# Reading mutations in a minibinder for a bacterial nucleotidyl transferase domain

The starting design is a helical minibinder of 80 residues that lays its fourth helix and the preceding loop against its target, a bacterial polymerase nucleotidyl transferase domain-containing protein. Every structure here is a computed model, and every outcome is predicted rather than measured.

Target sequence: MVKKTINKKVLNQILHFSNLLKEEGISYDKLILFGSFAKGTNHKYSDIDLCVVSKIFDKDYQGWFDRLWRIKSKEDIDINPMPFTPDDLTNKYYTLASEIRKTGIVIQ

Starting binder: SIFNEKIKKLKEQAKEKKVSKERILKYAEKALKIVKSEEFKKKLEIFIKAVKESKDEDISSDKLAFELTYLLQNYVYRNQ

On helix 4, Tyr70 sits among the target's Phe34, Met82 and Leu96, Glu67 hydrogen-bonds to the backbone of target Thr95 and Leu96, and Lys63 pairs with target Asp88. The loop rests on target Tyr93 and Tyr94. Each mutant is compared with the parent sequence, meaning the best design so far.

## Valine in place of Ile59

Binder Ile59, in the loop, lies against target Tyr93 and Tyr94. Would the smaller valine make the binder better?

Prediction: Probably, yes. Val59 keeps both contacts, binder Ser60 gains a backbone hydrogen bond to target Tyr94, and binder Leu64 meets the same residue. Binder Lys63 adds a salt bridge to target Asp58. Shedding one carbon may let the loop settle closer. This mutant becomes the parent sequence.

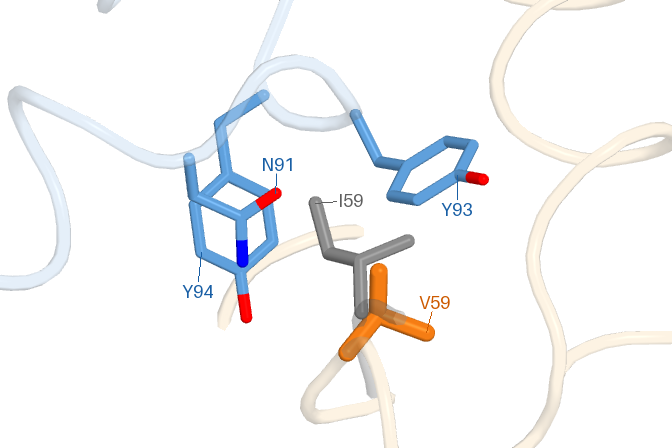
Valine (orange) in place of Ile59 (gray), with target Asn91, Tyr93 and Tyr94 in blue. Each close-up shows one of several predicted models, with close polar atoms joined by dashes; the description keeps to bonds found in a majority of the models.

## Arginine in place of Lys17, tyrosine in place of Phe47, leucine in place of Ala50

On binder helix 3, Ala50 rests on target Tyr93 and Phe47 grazes target Thr95. Loop residue Lys17 has no lasting contact. Does this triple mutant bind less well than the parent sequence?

Prediction: Yes, far less well. No reliable pose emerges, so contacts cannot show which mutation is responsible.

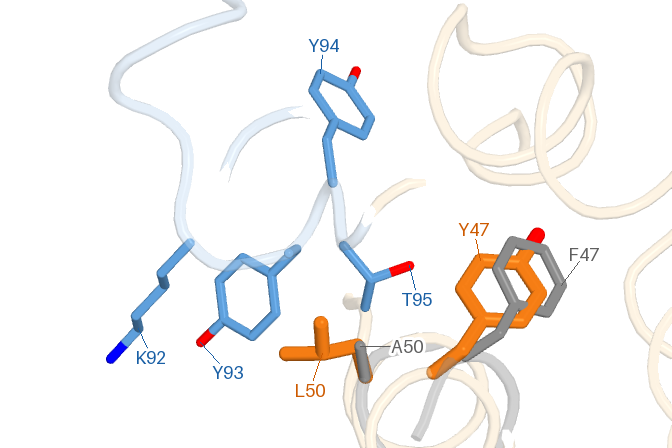
Leucine in place of Ala50 and tyrosine in place of Phe47, overlaid on the parent's pose near target Tyr93 and Thr95.

## Leucine in place of Lys11, lysine in place of Ala50, tryptophan in place of Phe66

Binder Phe66, on helix 4, meets target Tyr61, Gln62 and Phe65, and Ala50 meets target Tyr93. Lys11, on helix 1, has no steady partner. True or false: these mutations would cost some binding.

Prediction: True, binding is lost. Trp66 keeps the same neighbors and Leu11 stays unengaged, but Lys50 only brushes target Lys92, Tyr93 and Thr95, and the bridge to target Asp58 opens. Either enlarged interface residue might fit poorly.

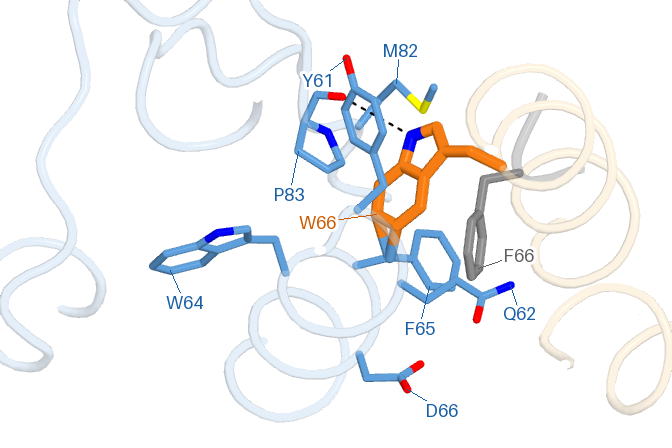
Tryptophan in place of Phe66, beside target Tyr61, Gln62 and Phe65.

## Arginine in place of Lys17

Binder Lys17 sits in the loop after helix 1 without a steady target contact. Would arginine on its own improve the binder?

Prediction: Probably not; it looks far worse. Arg17 skims target Asp60, while binder Ala50 leaves target Tyr93, and Val59 and Ser60 release target Tyr94. The local contact does not explain these distant losses, but this mutation may have contributed to the earlier triple mutant's fall.

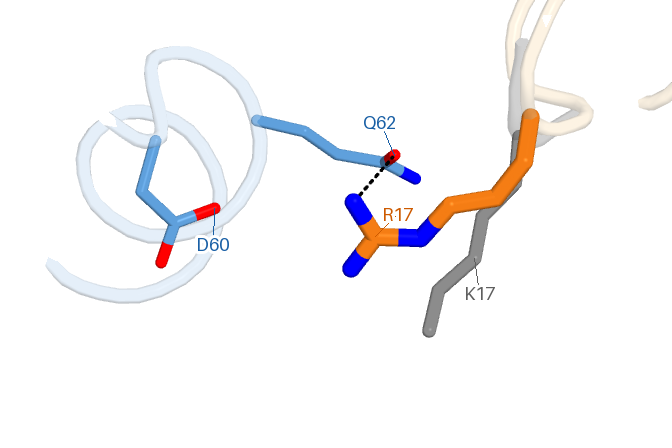
Arginine in place of Lys17, near target Asp60 and Gln62.

## Isoleucine in place of Lys63

Binder Lys63 forms salt bridges with target Asp58 and Asp88 and leans on target Tyr61 and Tyr94. Does the isoleucine mutant bind less well than its parent?

Prediction: Yes, less well. Ile63 still touches both tyrosines but cannot pair with the aspartates, which suggests that this site rewards positive charge as well as packing.

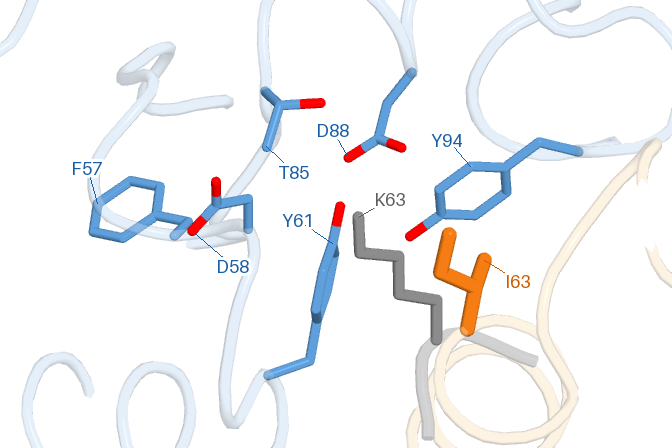
Isoleucine in place of Lys63, among target Asp58, Tyr61, Asp88 and Tyr94.

## Asparagine in place of Asp58

The binder's own Asp58, in the loop, touches target Tyr93 and makes a backbone hydrogen bond to target Asn91. True or false: asparagine would weaken binding.

Prediction: False; binding is retained at about the same level. Both contacts survive, presumably because neither needs the negative charge. The parent sequence keeps aspartate.

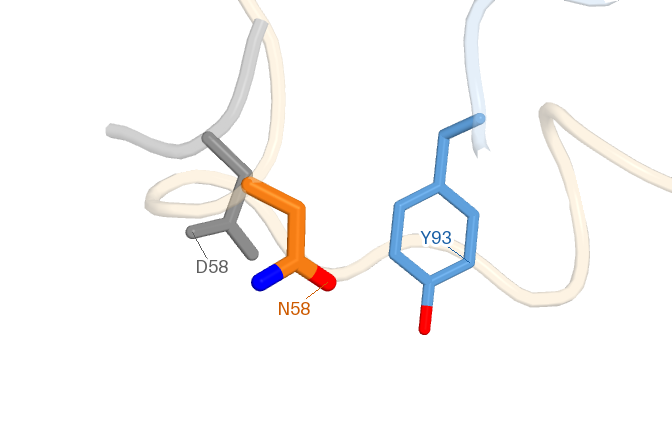
Asparagine in place of binder Asp58, against target Tyr93.

## Glutamate in place of Tyr70

Binder Tyr70 nestles against target Phe34, Met82 and Leu96 and hydrogen-bonds to target Asp49 and the Asn80 backbone. Would glutamate make a better binder?

Prediction: Probably not; it looks much worse. Those contacts vanish, along with the loop's hold on target Tyr94 and the bridge to target Asp58. Glu70 lies near target Asp49, so charge repulsion probably compounds the loss of the ring.

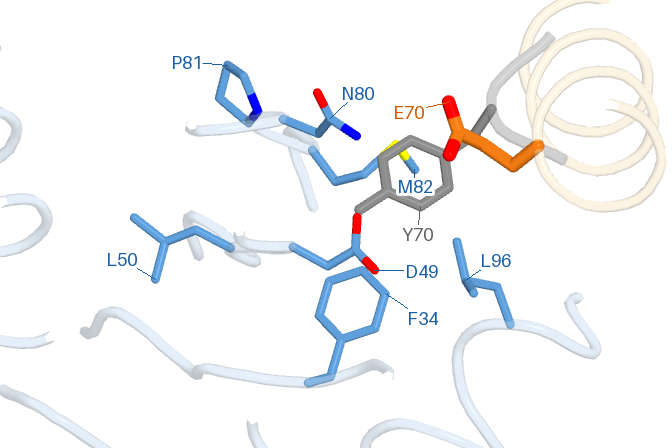
Glutamate in place of Tyr70, among target Phe34, Asp49, Asn80, Met82 and Leu96.

## Alanine in place of Lys15, aspartate in place of Glu16, glutamine in place of Lys17

Where binder helix 1 ends, Lys15 makes a backbone hydrogen bond to target Gln62, while Glu16 and Lys17 have no regular partners. Does this mutant bind less well than the parent sequence?

Prediction: Yes, by a wide margin. Ala15 and Gln17 merely graze target Gln62, and Asp16 stays unengaged. The loop's contacts with target Tyr94 and the bridge to target Asp58 disappear again. This segment may help orient the binder, though the three effects cannot be separated.

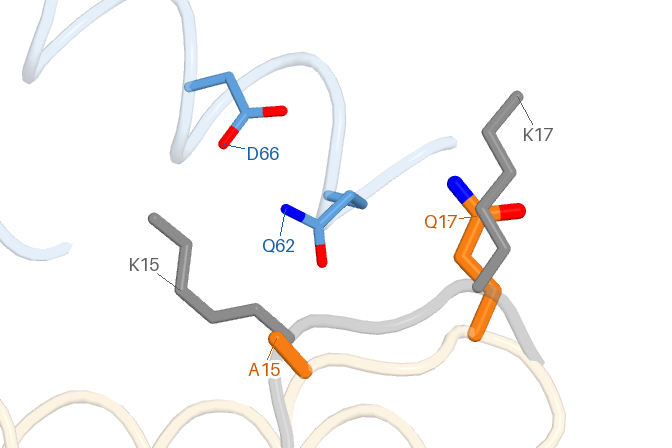
Alanine in place of Lys15 and glutamine in place of Lys17, near target Gln62 and Asp66.

## Glutamine in place of Arg78

Binder Arg78, near the end of helix 4, just reaches target Asp49. True or false: glutamine would cost some binding.

Prediction: True, binding weakens. Gln78 brushes target Asp47, binder Ser60 and Leu64 lose target Tyr94, and the bridge to target Asp58 breaks. Glutamine may offer this acidic patch neither arginine's charge nor enough packing to compensate.

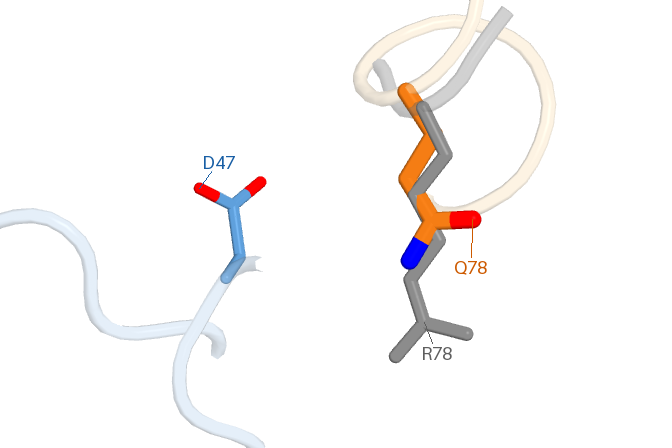
Glutamine in place of Arg78 near target Asp47, with the parent overlaid on the mutant's pose.

## Tyrosine in place of Phe66

The ring of binder Phe66 lies against target Tyr61, Gln62 and Phe65. Would tyrosine make the binder better?

Prediction: Probably, yes. Tyr66 keeps that packing and adds a hydrogen bond to Gln62, a plausible source of the gain. Binder Lys11 also pairs with target Asp66, and Tyr70 reaches target Pro81. Tyr66 is carried forward.

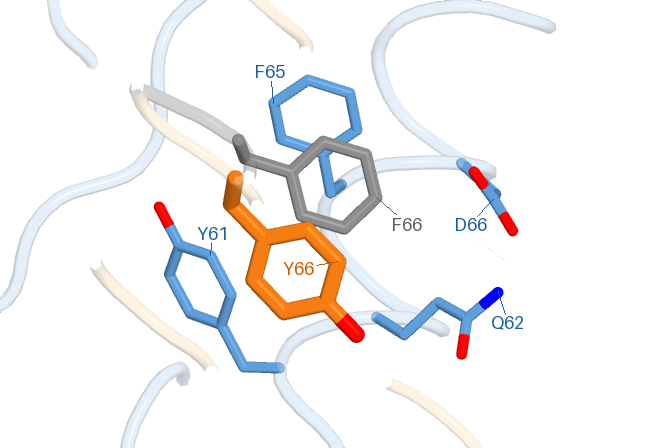
Tyrosine in place of Phe66, beside target Tyr61, Gln62 and Phe65.

## Threonine in place of Asp58, threonine in place of Asn74, tyrosine in place of Arg78

Binder Asp58 contacts target Asn91 and Tyr93. On helix 4, Asn74 hydrogen-bonds to target Asp49 and Asn80, and Arg78 now grazes target Asp47. Does this mutant bind less well than its parent?

Prediction: No, it is expected to bind better. Thr58 preserves the loop contacts, Thr74 trades the hydrogen bonds for packing against target Trp69 and Asn80, and Tyr78 rests on and hydrogen-bonds to target His43. Binder Lys15 leaves target Gln62 and replaces Lys11 as the partner of target Asp66. The added packing may explain the gain, but no mutation is isolated. All three enter the parent sequence.

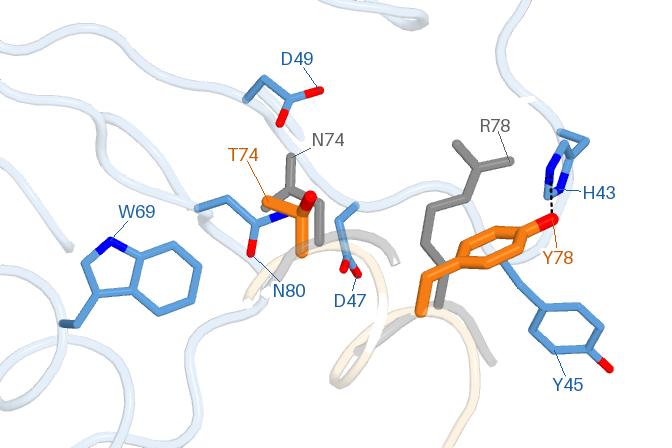
Threonine in place of Asn74 and tyrosine in place of Arg78, near target His43, Trp69 and Asn80.

## Isoleucine in place of Phe47, arginine in place of Tyr66, phenylalanine in place of Tyr70

Binder Phe47 skims target Thr95. Both binder tyrosines combine packing with hydrogen bonds, Tyr66 to target Gln62 and Tyr70 to target Asp49 and Asn80. True or false: these mutations would sacrifice binding.

Prediction: True, and the loss is large. The model finds no dependable pose. Removing one ring and the other's hydroxyl could both matter, but the blame cannot be divided.

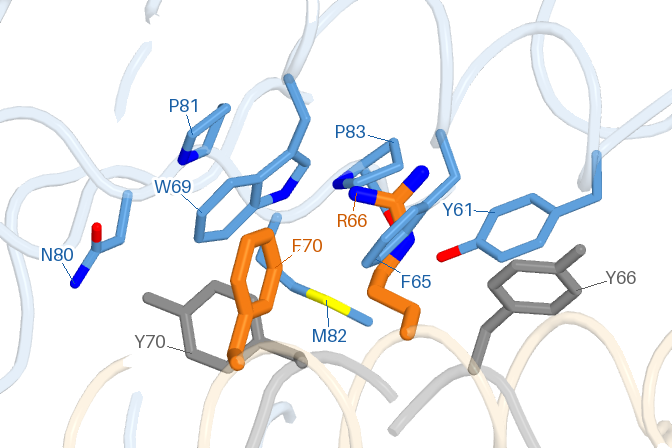
Phenylalanine in place of Tyr70 and arginine in place of Tyr66, overlaid on the parent's pose near target Tyr61, Phe65 and Asn80.

## Histidine in place of Lys15, serine in place of Thr58, histidine in place of Thr74

Binder Lys15 pairs with target Asp66, Thr58 meets target Asn91 and Tyr93, and Thr74 fits against target Trp69 and Asn80. Would these mutations improve the binder?

Prediction: Probably not; it looks far worse, and its placement becomes uncertain. Histidine might crowd position 74 or weaken the charge pairing at 15, though neither idea is tested alone.

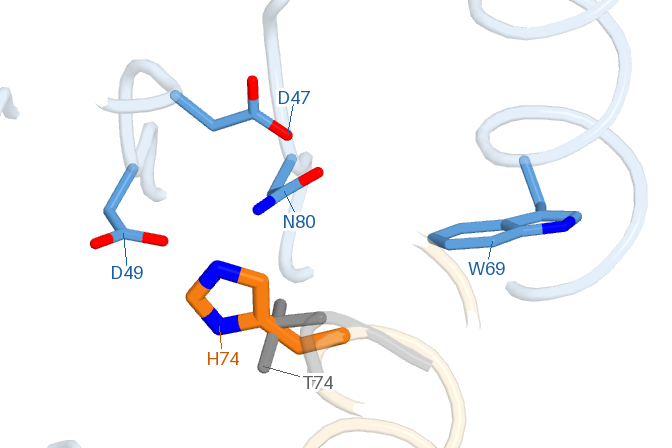
Histidine in place of Thr74, near target Asp49, Trp69 and Asn80.

## Arginine in place of Lys15

Binder Lys15 forms a salt bridge with target Asp66. Does the arginine mutant bind less well than the parent sequence?

Prediction: No, about as well. Arg15 makes the same bridge, so either positive side chain seems to serve. The parent keeps lysine.

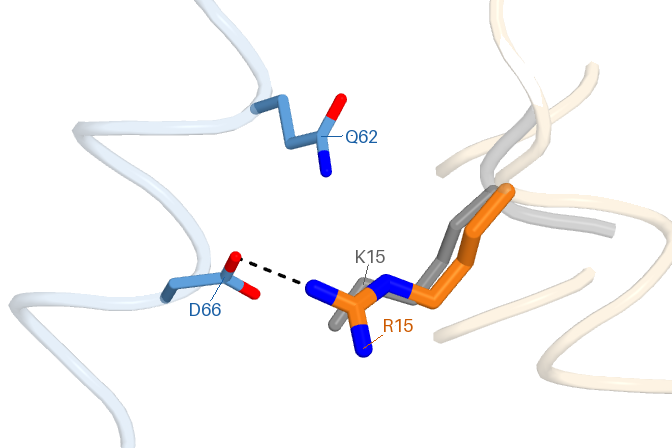
Arginine in place of Lys15, beside target Gln62 and Asp66.

## Histidine in place of Lys17, phenylalanine in place of Val59, alanine in place of Lys63

Binder Lys17 now brushes target Gln62, Val59 sits on target Tyr93 and Tyr94, and Lys63 pairs with target Asp88. True or false: this combination would cost binding.

Prediction: True, a great deal is lost. No trustworthy pose remains to inspect. Earlier single mutants suggest that all three positions are sensitive, so each could contribute.

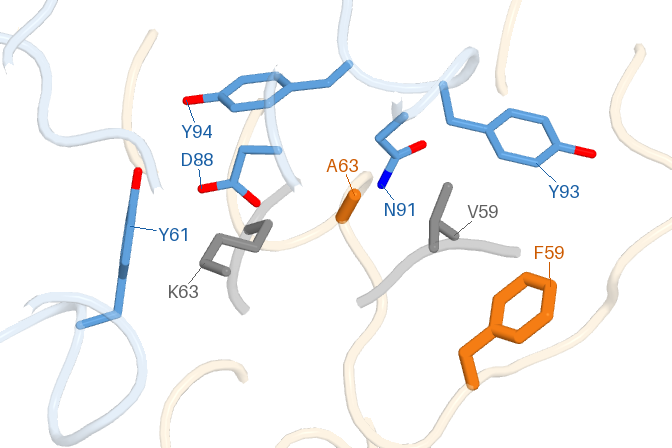
Alanine in place of Lys63 and phenylalanine in place of Val59, near target Asp88, Tyr93 and Tyr94.

## Valine in place of Ala14

Binder Ala14, on helix 1, makes no sustained contact with the target. Would valine make the binder better?

Prediction: Probably not; it looks worse. Val14 is equally unengaged, so contacts offer no explanation. Its branched side chain may suit this helix less well.

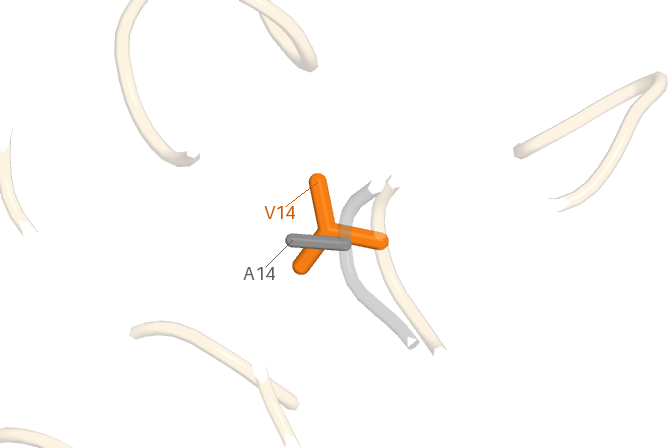
Valine in place of Ala14, with no target residue close enough to draw.

## Aspartate in place of Thr58, isoleucine in place of Val59, phenylalanine in place of Gln73

Binder Thr58 and Val59 together contact target Asn91, Tyr93 and Tyr94, while Gln73, on helix 4, touches target Trp69. Does this mutant, which restores the starting loop, bind less well than its parent?

Prediction: Yes, far less well. All three positions keep their partners, but the binder shifts. Its Glu67 gains contacts with target Thr95, yet Ser60 and Lys63 lose target Tyr94, Lys15 loses target Asp66, and Lys43 nears the like-charged target Lys39. The shift probably matters more than any local contact.

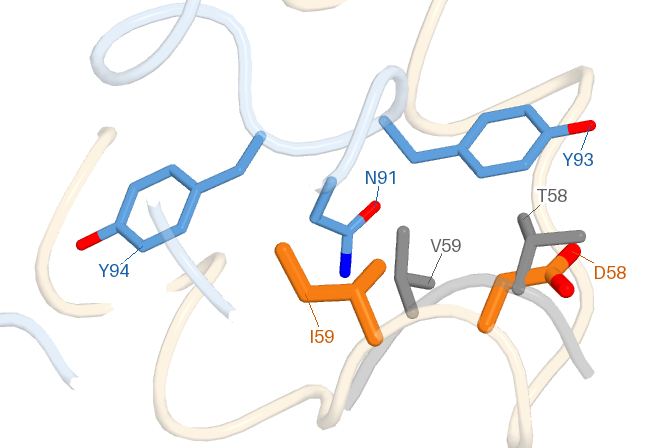
Isoleucine in place of Val59 and aspartate in place of Thr58, beside target Asn91, Tyr93 and Tyr94.

## Threonine in place of Ser20, glutamate in place of Ile46, valine in place of Thr69

Binder Ile46, on helix 3, rests on target Thr95, and Thr69, on helix 4, on target Phe65. Loop residue Ser20 has no steady partner. True or false: these mutations would cost some binding.

Prediction: False; the mutant is expected to gain binding. Thr20 stays unengaged, Glu46 only grazes Thr95, and binder Lys11 takes target Asp66 back from Lys15. Val69 offers Phe65 a wholly nonpolar side chain, which may help, though the credit cannot be assigned. All three mutations are kept.

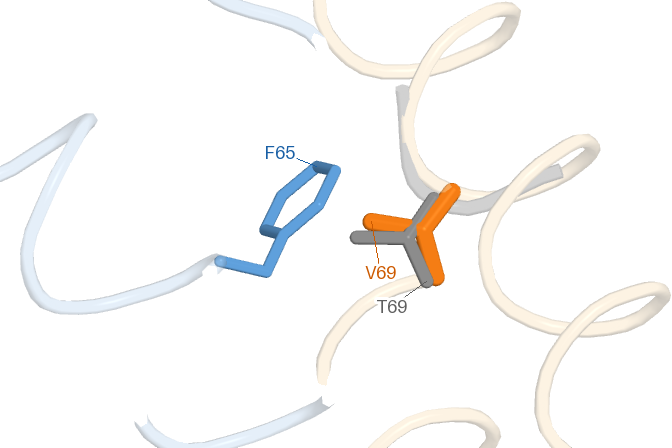
Valine in place of Thr69, against target Phe65.

## What this target wants from a binder

That last mutant is the best design overall, predicted to be far better than the start, with a confidently modeled interface.

Final binder: SIFNEKIKKLKEQAKEKKVTKERILKYAEKALKIVKSEEFKKKLEEFIKAVKESKDETVSSDKLAYELVYLLQTYVYYNQ

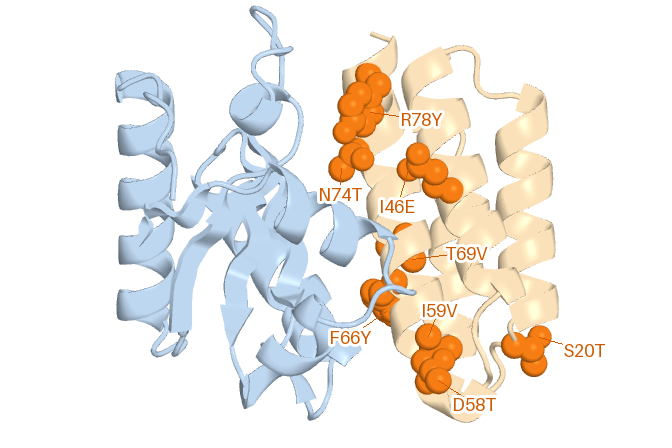
The final complex, with the target pale blue, the binder pale orange and side chains that differ from the start as orange spheres.

The predictions favor an interface carried by binder helix 4. Tyrosine suits position 70, where it combines hydrophobic packing with hydrogen bonds to target Asp49 and Asn80. It also suits position 66, although the hydrogen bond to target Gln62 is absent from the final model. Lysine at 63 serves target Asp58 and Asp88, and Glu67, never varied, holds the target's backbone. Val69, Thr74 and Tyr78 are supported only as members of combinations, and Tyr78 is not among the final contacts.

In the binder's loop, the models prefer compact valine at 59 against target Tyr93 and Tyr94, while position 58 needs no charge. On helix 1, they favor a positive side chain at 11 or 15 within reach of target Asp66.

They argue against glutamate at binder position 70, an uncharged residue at 63, glutamine at 78, and replacing Ala14 or Lys17, which appear to matter despite making little or no contact with the target.